Mutations in a nanobody designed against 5-formyltetrahydrofolate cyclo-ligase

Target, 5-formyltetrahydrofolate cyclo-ligase from Sporomusaceae: MEINKNAKMEMRKSILAVRRGLTREEVAAGSKRFAEHLCDWPVYKAAKNIMLYLAMPDEPHLEQVITHALAAGKTVCVPHMRETRGLMDAAIIADLNDLVVGQFNLLTPNPSTLKLLEPGELDLIVVPGVAYDKAGRRLGMGAGYYDRFLLKANKAELIGAAWAAQILATVPTDEHDRPVNYLLTEDGIFTCREGTM

Starting nanobody, numbered sequentially: EVQLVESGGGLVQPGGSLRLSCTASGMTSPIVQMGWYRQAPGNQRELAATINFRDIINYADSVKGRFTISRDKNTVYLQMNSLKPEDTAVYYCHLAVPLDDGGFEEYWGQGTQVTVSS

Predicted complex (target, then binder):
């Protein structure tokens, strides 16, 4: 049974307003701490095939992680949005320079040299979200990109990336939603647990 | 509500300079891109210059080397040097912000006239 759409929309609005209060400097400093925590994490170090999102202005930025993962010889994937809204692929990149500009000069995988990894081959996925709770329940942007994608990525460990202020006591979810296994904030990484509060 | 306040247009001789500014306010979403589009009489609106939040800049070929775009917080500036009669147009400030569903919302200023007298 699906969660009421209005309750999800109101929570998104409230949390995004808090997130949008961050300055560019706060986002940059927090993103550096994100990268330090993630790159020092044993699960990340052991992962061979990873998926990293391309951040919007007020999300934790992952360019430092992308650079580090490529230098470590990992297969790095970023989202490639299909023409059908809500569907995406894991696109392999060899270098940040493999990205081209799309709409509004946003970075996107180069469609002329696109190479995809099957979602089932991913070891670790860093998952963006509007809100998380400590049980790993996630509220996304509403188009269902990650919800659909994660159903196909059944091997990967999932780590939710969000600012500490985006971690709530409880997040409304559908029973079909897949929770993340870990949370990453500017304060560190912690393991999600059933019933953990 | 979103408001775009433009200034800096006017009449200038060929070879002259103007500086446009546009300040955005009232957004509830972060700015992805700001910039300037222009429309000469009888023509379609075309890109002049844009700058996004990663400081990726795009200029129309016709203005490269003469126009410089920059930003400071919610304000975008367009320095226009070596102006030519073909630069005569209404210049519209443009703003893009993300929507909750992965799409984007675009906003346009009312436009400021730039006239380069021949």
């Amino acid at each position: 049974m699906e969660i009421n759409k209005n309750a999800k929309m109101e929570m998104r609005k409230s949390i995004l307003a808090v997130r949008r209060g961050l300055t560019r400097e706060e986002v940059a400093a927090g993103s550096k701490r994100f990268a330090e925590h993630l790159c020092d994490w044993p699960v990340y170090k052991a992962a061979k095939n990873i998926m990293l999102y391309l951040a919007m202005p007020d999300e934790p930025h992952l360019e430092q992680v992308i650079t580090h993962a490529l230098a470590a010889g990992k297969t790095v994937c970023v989202p490639h949005m299909r023409e059908t809204r809500g569907l995406m692929d894991a696109a392999i990149i060899a270098d940040l320079n493999d990205l081209v500009v799309g709409q509004f000069n946003l970075l996107t995988p180069n469609p002329s040299t696109l190479k995809l990894l099957e979602p089932g081959e991913l070891d670790l996925i860093v998952v963006p979200g509007v809100a998380y709770d400590k049980a790993g329940r996630r509220l996304g942007m509403g188009a269902g990109y990650y919800d659909r994608f994660l159903l196909k990525a059944n091997k990967a460990e999932l780590i939710g990336a969000a600012w500490a202020a985006q971690i709530l006591a409880t997040v409304p979810t559908d029973e079909h939603d897949r929770p993340v296994n870990y949370l990453l904030t500017e304060d560190g990484i912690f393991t999600c647990r059933e019933g953990t509060m | 509500e979103v408001q775009l306040v433009e200034s800096g247009g006017g009449l200038v001789q060929p070879g002259g300079s103007l500086r446009l500014s546009c300040t955005a306010s009232g957004m509830t979403s972060p700015i992805v891109q700001m910039g300037w589009y222009r429309q000469a009489p009888g023509n379609q609106r075309e890109l002049a210059a844009t700058i996004n939040f990663r400081d990726i800049i795009n200029y129309a070929d016709s203005v490269k080397g003469r126009f410089t775009i920059s930003r400071d917080k919610n304000t975008v500036y367009l320095q226009m040097n070596s102006l030519k009669p073909e630069d005569t147009a209404v210049y519209y400030c443009h703003l893009a912000v993300p929507l909750d569903d992965g799409g984007f919302e675009e906003y346009w200023g009312q436009g400021t006239q730039v006239t380069v007298s021949s």

All structures and binding effects described here are computed, and none are measured.

1. Within the binder's CDR2, F53I sharply decreases predicted affinity. Phe53 rests against target Met56, Pro57 and Leu106, whereas the mutant cannot be placed reliably on the target. This nonpolar patch probably needs a broad ring that the smaller, branched isoleucine cannot replace.

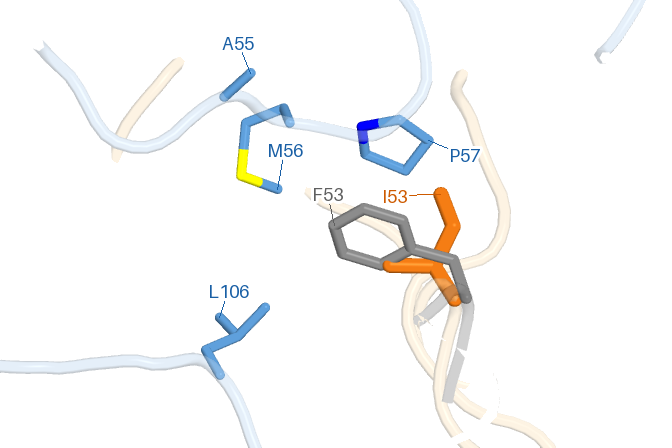
F53I overlaid on the earlier pose near target Met56, Pro57 and Leu106, with the old side chain gray, the new one orange and target residues blue. In every panel, a dashed line is a polar contact in that particular model; the text counts only contacts that most of the models share.

2. A mutant carrying D100I and G102R in CDR3 is expected to come out level with the incumbent, the best design so far. Asp100 only grazes the target, and binder Gly102 makes no lasting contact. Ile100 reaches target Arg12 and Met141, and Arg102 lies against target Met81 and Tyr145, but the added contact brings no net benefit.

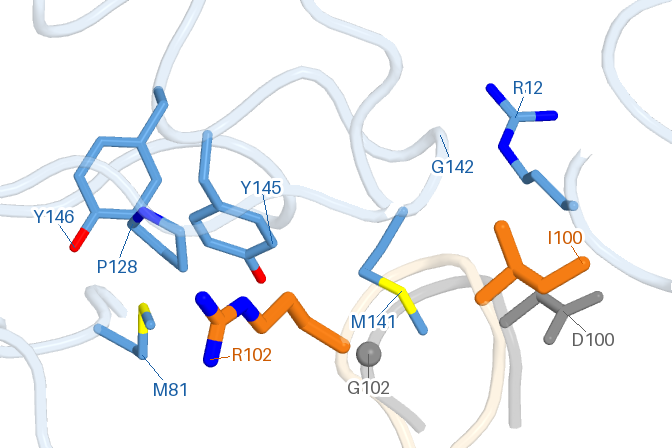
D100I and G102R with target Arg12, Met81, Met141 and Tyr145.

3. When G102F and G103E are introduced, predicted binding improves, and this mutant becomes the incumbent. Neither glycine engages the target steadily. Phe102 settles among target Pro79, Met81, Met88 and Tyr145, a largely nonpolar pocket suited to an aromatic ring, while Glu103 forms a salt bridge with target Arg85. Binder Asp100 also takes over Asp101's bridge to Arg85 and hydrogen-bonds to the backbone of target Ala143. This comparison cannot divide the credit between the mutations.

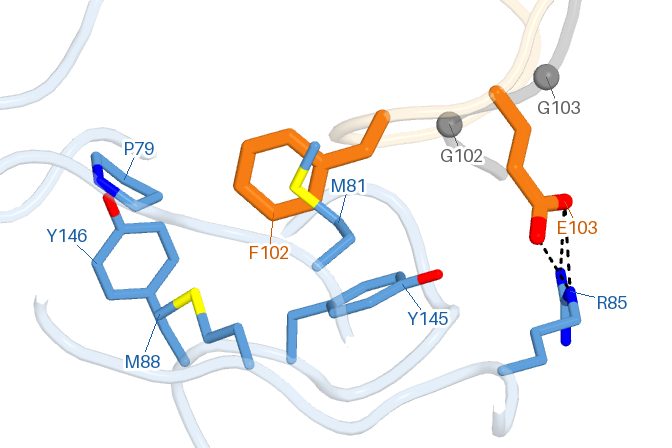
G102F and G103E with target Pro79, Met81, Arg85, Met88 and Tyr145.

4. For D100S, predicted affinity is retained, and the incumbent stays. Serine gives up the bridge to target Arg85 and the hydrogen bond to Ala143, and merely brushes Met141 and Ala143. The aspartate's bonds therefore seem to contribute little, perhaps because binder Glu103 already pairs with Arg85.

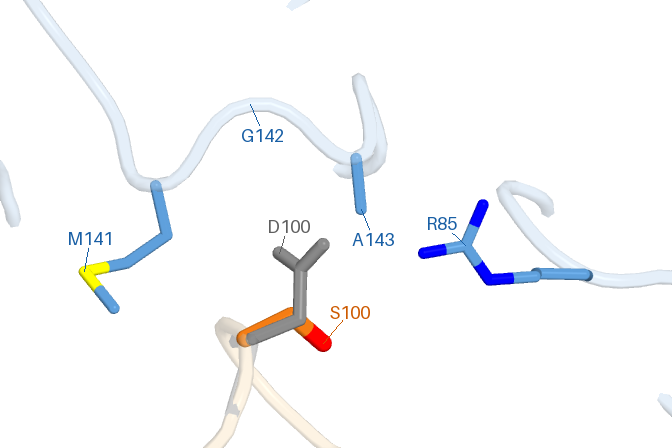
D100S with target Arg85, Met141 and Ala143.

5. Together, N52V, R54H, H94R and D100L greatly decrease predicted affinity, leaving no dependable model of the complex. In the incumbent, Asn52 hydrogen-bonds to the backbone of target Phe104 and Asn105, which a valine side chain cannot do. Arg54 bonds to the backbone of target Ala55 and pairs with Glu63, a role for which histidine is short and mostly uncharged. His94 touches target Phe104, and Asp100 has the bonds that already appeared dispensable. No single cause can be isolated.

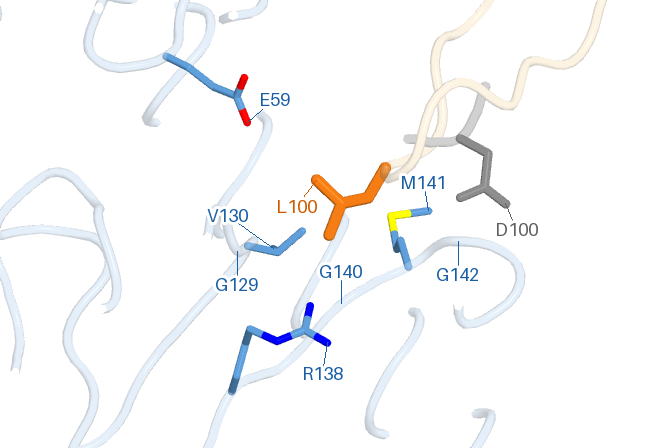
D100L with target Arg138, Gly140, Met141 and Gly142.

6. The combination of V32G, N58G, P98H and D101T is expected to fall far behind the incumbent, and its placement on the target is uncertain. Beforehand, Val32 contacts target Leu106, Pro98 contacts Met56 and Asp101 contacts Met141, while Asn58 skims Asn105. Adding glycines and removing a proline may loosen the loops as well as cost nonpolar contact.

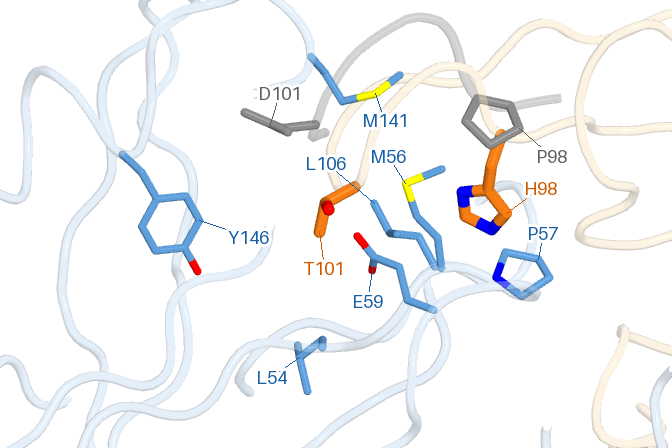
D101T and P98H with target Met56, Pro57, Leu106 and Met141.

7. When D100R is introduced, predicted binding improves, and the mutation is carried forward. Arg100 still touches target Ala143, but it loses the aspartate's bonds and puts a positive charge near target Arg85. Elsewhere, the backbone of binder Thr28 gains a hydrogen bond to target Arg20, and binder Ile56 meets target Val101. A small shift of the whole binder may be involved, since the local contacts do not explain the gain.

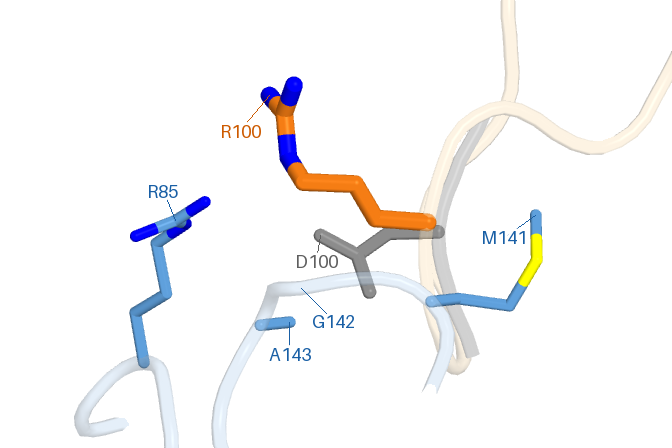
D100R with target Arg85, Met141 and Ala143.

8. With R54G, A96V, L99I and E106D, predicted affinity is greatly diminished. Gly54 loses the arginine's links to target Ala55 and Glu63, and the shorter Asp106 no longer holds contact with target Phe104. Val96 and Ile99 make much the same contacts as their predecessors. Binder Asn52 also loses its bond to target Phe104, and Phe53 leaves target Met56. Removing Arg54 plausibly unseats CDR2, although that mutation is not tested alone.

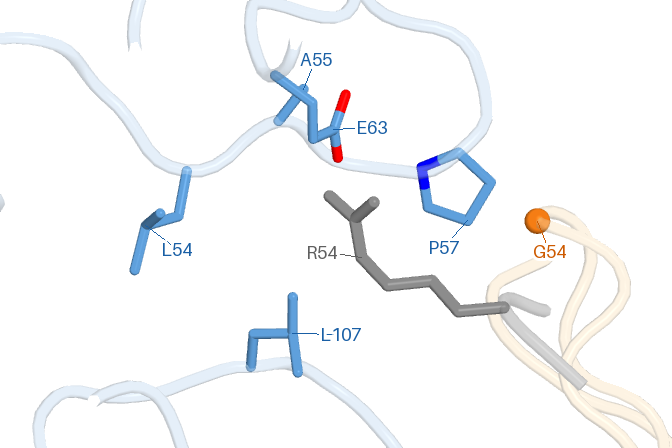
R54G with target Ala55, Pro57 and Glu63.

9. The set N52P, D101M, F102K and E103M sharply decreases predicted affinity, and no trustworthy pose emerges. Proline cannot supply Asn52's hydrogen bonds, lysine brings a charge to the nonpolar site of Phe102, and methionine cannot reproduce Glu103's bridge to target Arg85. Asp101, which lies against target Met141 and Tyr145, is replaced too. Any of these could contribute.

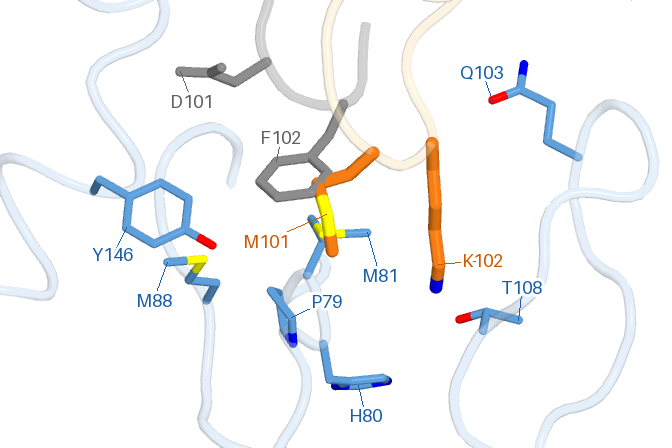
D101M and F102K overlaid on the earlier pose near target Pro79, Met81, Met88 and Tyr146.

10. Tested alone, F102I is expected to come out behind the incumbent. Ile102 keeps contact with target Met81 but no longer reaches Pro79, Met88 or Tyr145, and neighboring Glu103 fits less closely against target Arg85. This isolates a contribution from Phe102 and suggests that the pocket needs the ring's size and shape as well as its nonpolar character.

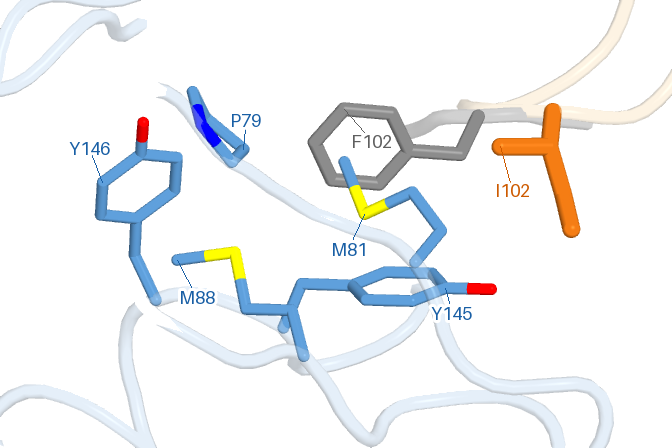
F102I with target Pro79, Met81, Met88 and Tyr145.

11. When V97I is introduced, predicted binding is essentially unchanged, and the mutation is not kept. Neither side chain has a persistent contact with the target. Binder Phe102 gains target Tyr146 while binder Pro98 loses Met56, consistent with a minor adjustment of CDR3.

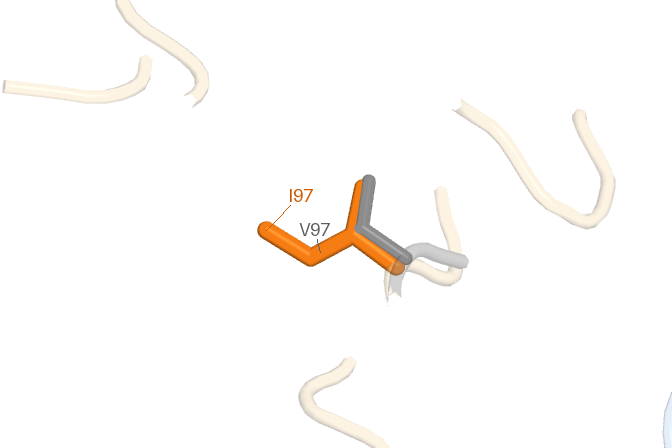
V97I, with no target residue close enough to be drawn.

12. With T28D, Q33V, N58K and L99Y, predicted affinity is improved, and all four pass into the new incumbent. Asp28 keeps the backbone hydrogen bond to target Arg20 and adds a salt bridge. Val33 stays against target Phe104 and trades glutamine's hydrogen bond to Asn105 for close packing. Lys58 lies along Asn105, which Asn58 only skims, and bonds to the backbone of target Gly102. Tyr99, like leucine, hardly meets target Met141.

Binder Thr50 and Ile56 gain hydrogen bonds to target Asn105, and Asp101 gains one to the Met141 backbone. These gains appear to outweigh the loss of Asn52's bond to target Phe104 and Phe53's contact with Leu106, but no individual mutation can be credited.

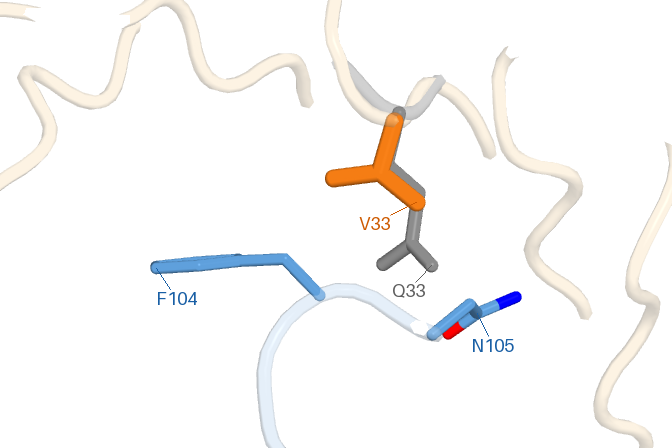
Q33V with target Phe104 and Asn105.

13. Within CDR1, P30V does not appreciably alter predicted affinity and is not adopted. Valine preserves proline's contacts with target Pro57 and Asp58 and adds one with Arg20, while binder Asp28 loses its bridge to Arg20. Either compact nonpolar residue seems to fit.

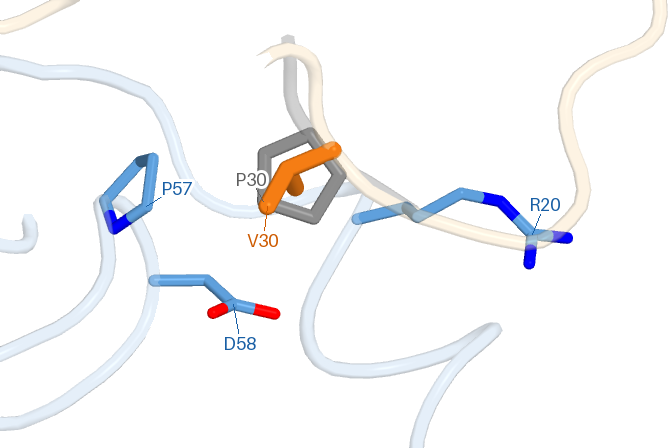
P30V with target Arg20, Pro57 and Asp58.

14. S29G is expected to come out level with the incumbent, which remains in place. Both serine and glycine only graze target Arg20. The salt bridge from binder Asp28 again disappears without an evident penalty, suggesting that it is not essential.

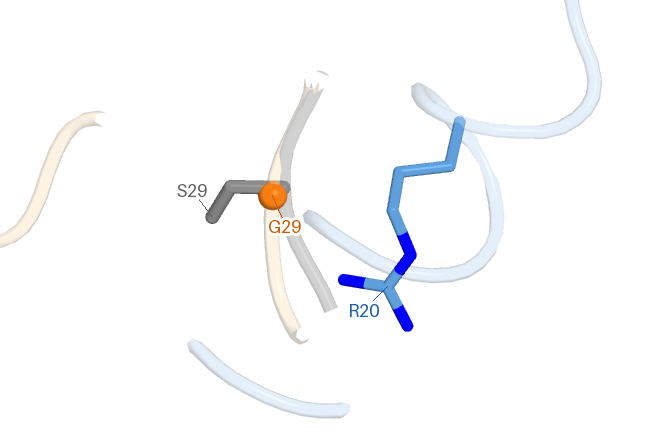
S29G with target Arg20.

15. When R54G, A96N, D101V and F102Y are introduced, predicted binding is severely weakened, and the binder's position cannot be established. The mutations remove Arg54's bonds to target Ala55 and Glu63, make the residue facing target Phe104 polar, replace the aspartate that bonds to Met141, and add a hydroxyl to the pocket-filling ring. Both mutants containing R54G fare badly, but the accompanying changes prevent a verdict on it or on Tyr102.

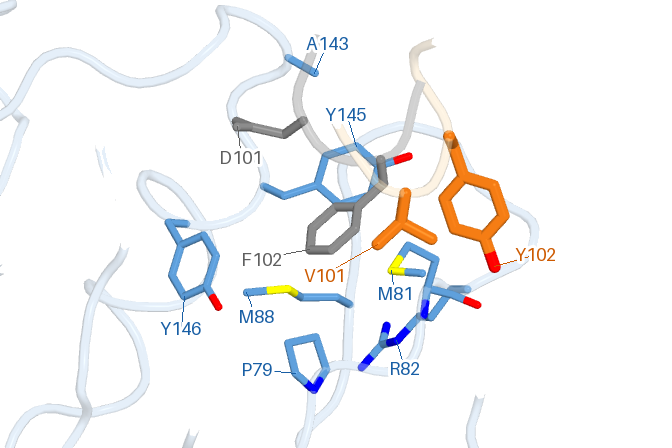
F102Y and D101V with target Pro79, Met81, Met88, Tyr145 and Tyr146.

16. For N52Q, predicted affinity is greatly diminished. Gln52 still touches target Asn105 and bonds to its backbone, but binder Val33 loses contact with Asn105, and Thr50 loses its hydrogen bonds to it. The extra methylene probably displaces these neighbors, so preserving one residue's contacts does not preserve the surrounding network.

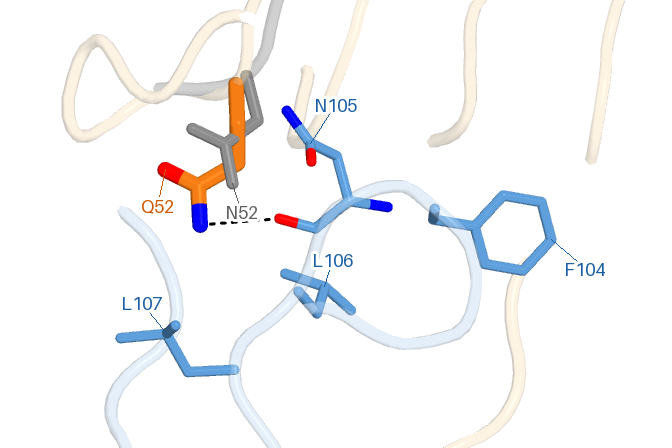
N52Q with target Phe104, Asn105, Leu106 and Leu107.

The best design overall is mutant 12, which carries T28D, Q33V, N58K, L99Y, D100R, G102F and G103E. It has a confidently modelled interface and is predicted to bind far better than the starting nanobody.

Final sequence: EVQLVESGGGLVQPGGSLRLSCTASGMDSPIVVMGWYRQAPGNQRELAATINFRDIIKYADSVKGRFTISRDKNTVYLQMNSLKPEDTAVYYCHLAVPYRDFEFEEYWGQGTQVTVSS

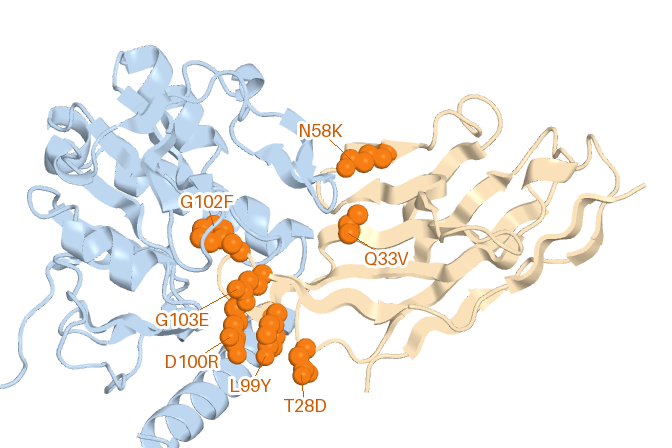
The final complex, with the target pale blue, the binder pale orange and side chains that differ from the start as orange spheres.

The predictions favor a binder with phenylalanine at 53, against target Met56 and Pro57, and at 102, in the pocket formed by target Pro79, Met81, Met88, Tyr145 and Tyr146. They also favor the short amide of Asn52, which joins binder Val33, Thr50, Ile56 and Lys58 around target Asn105. Evidence from combined mutations supports keeping Arg54 opposite target Glu63, Glu103 opposite target Arg85, and His94, Ala96 and Glu106 around target Phe104. Arginine is preferred at binder position 100 for reasons that remain unclear, while positions 29, 30 and 97 tolerate the modest changes tried. The changes to avoid are replacing either phenylalanine with isoleucine, lengthening residue 52 and, less certainly, removing the long, positive side chain at 54.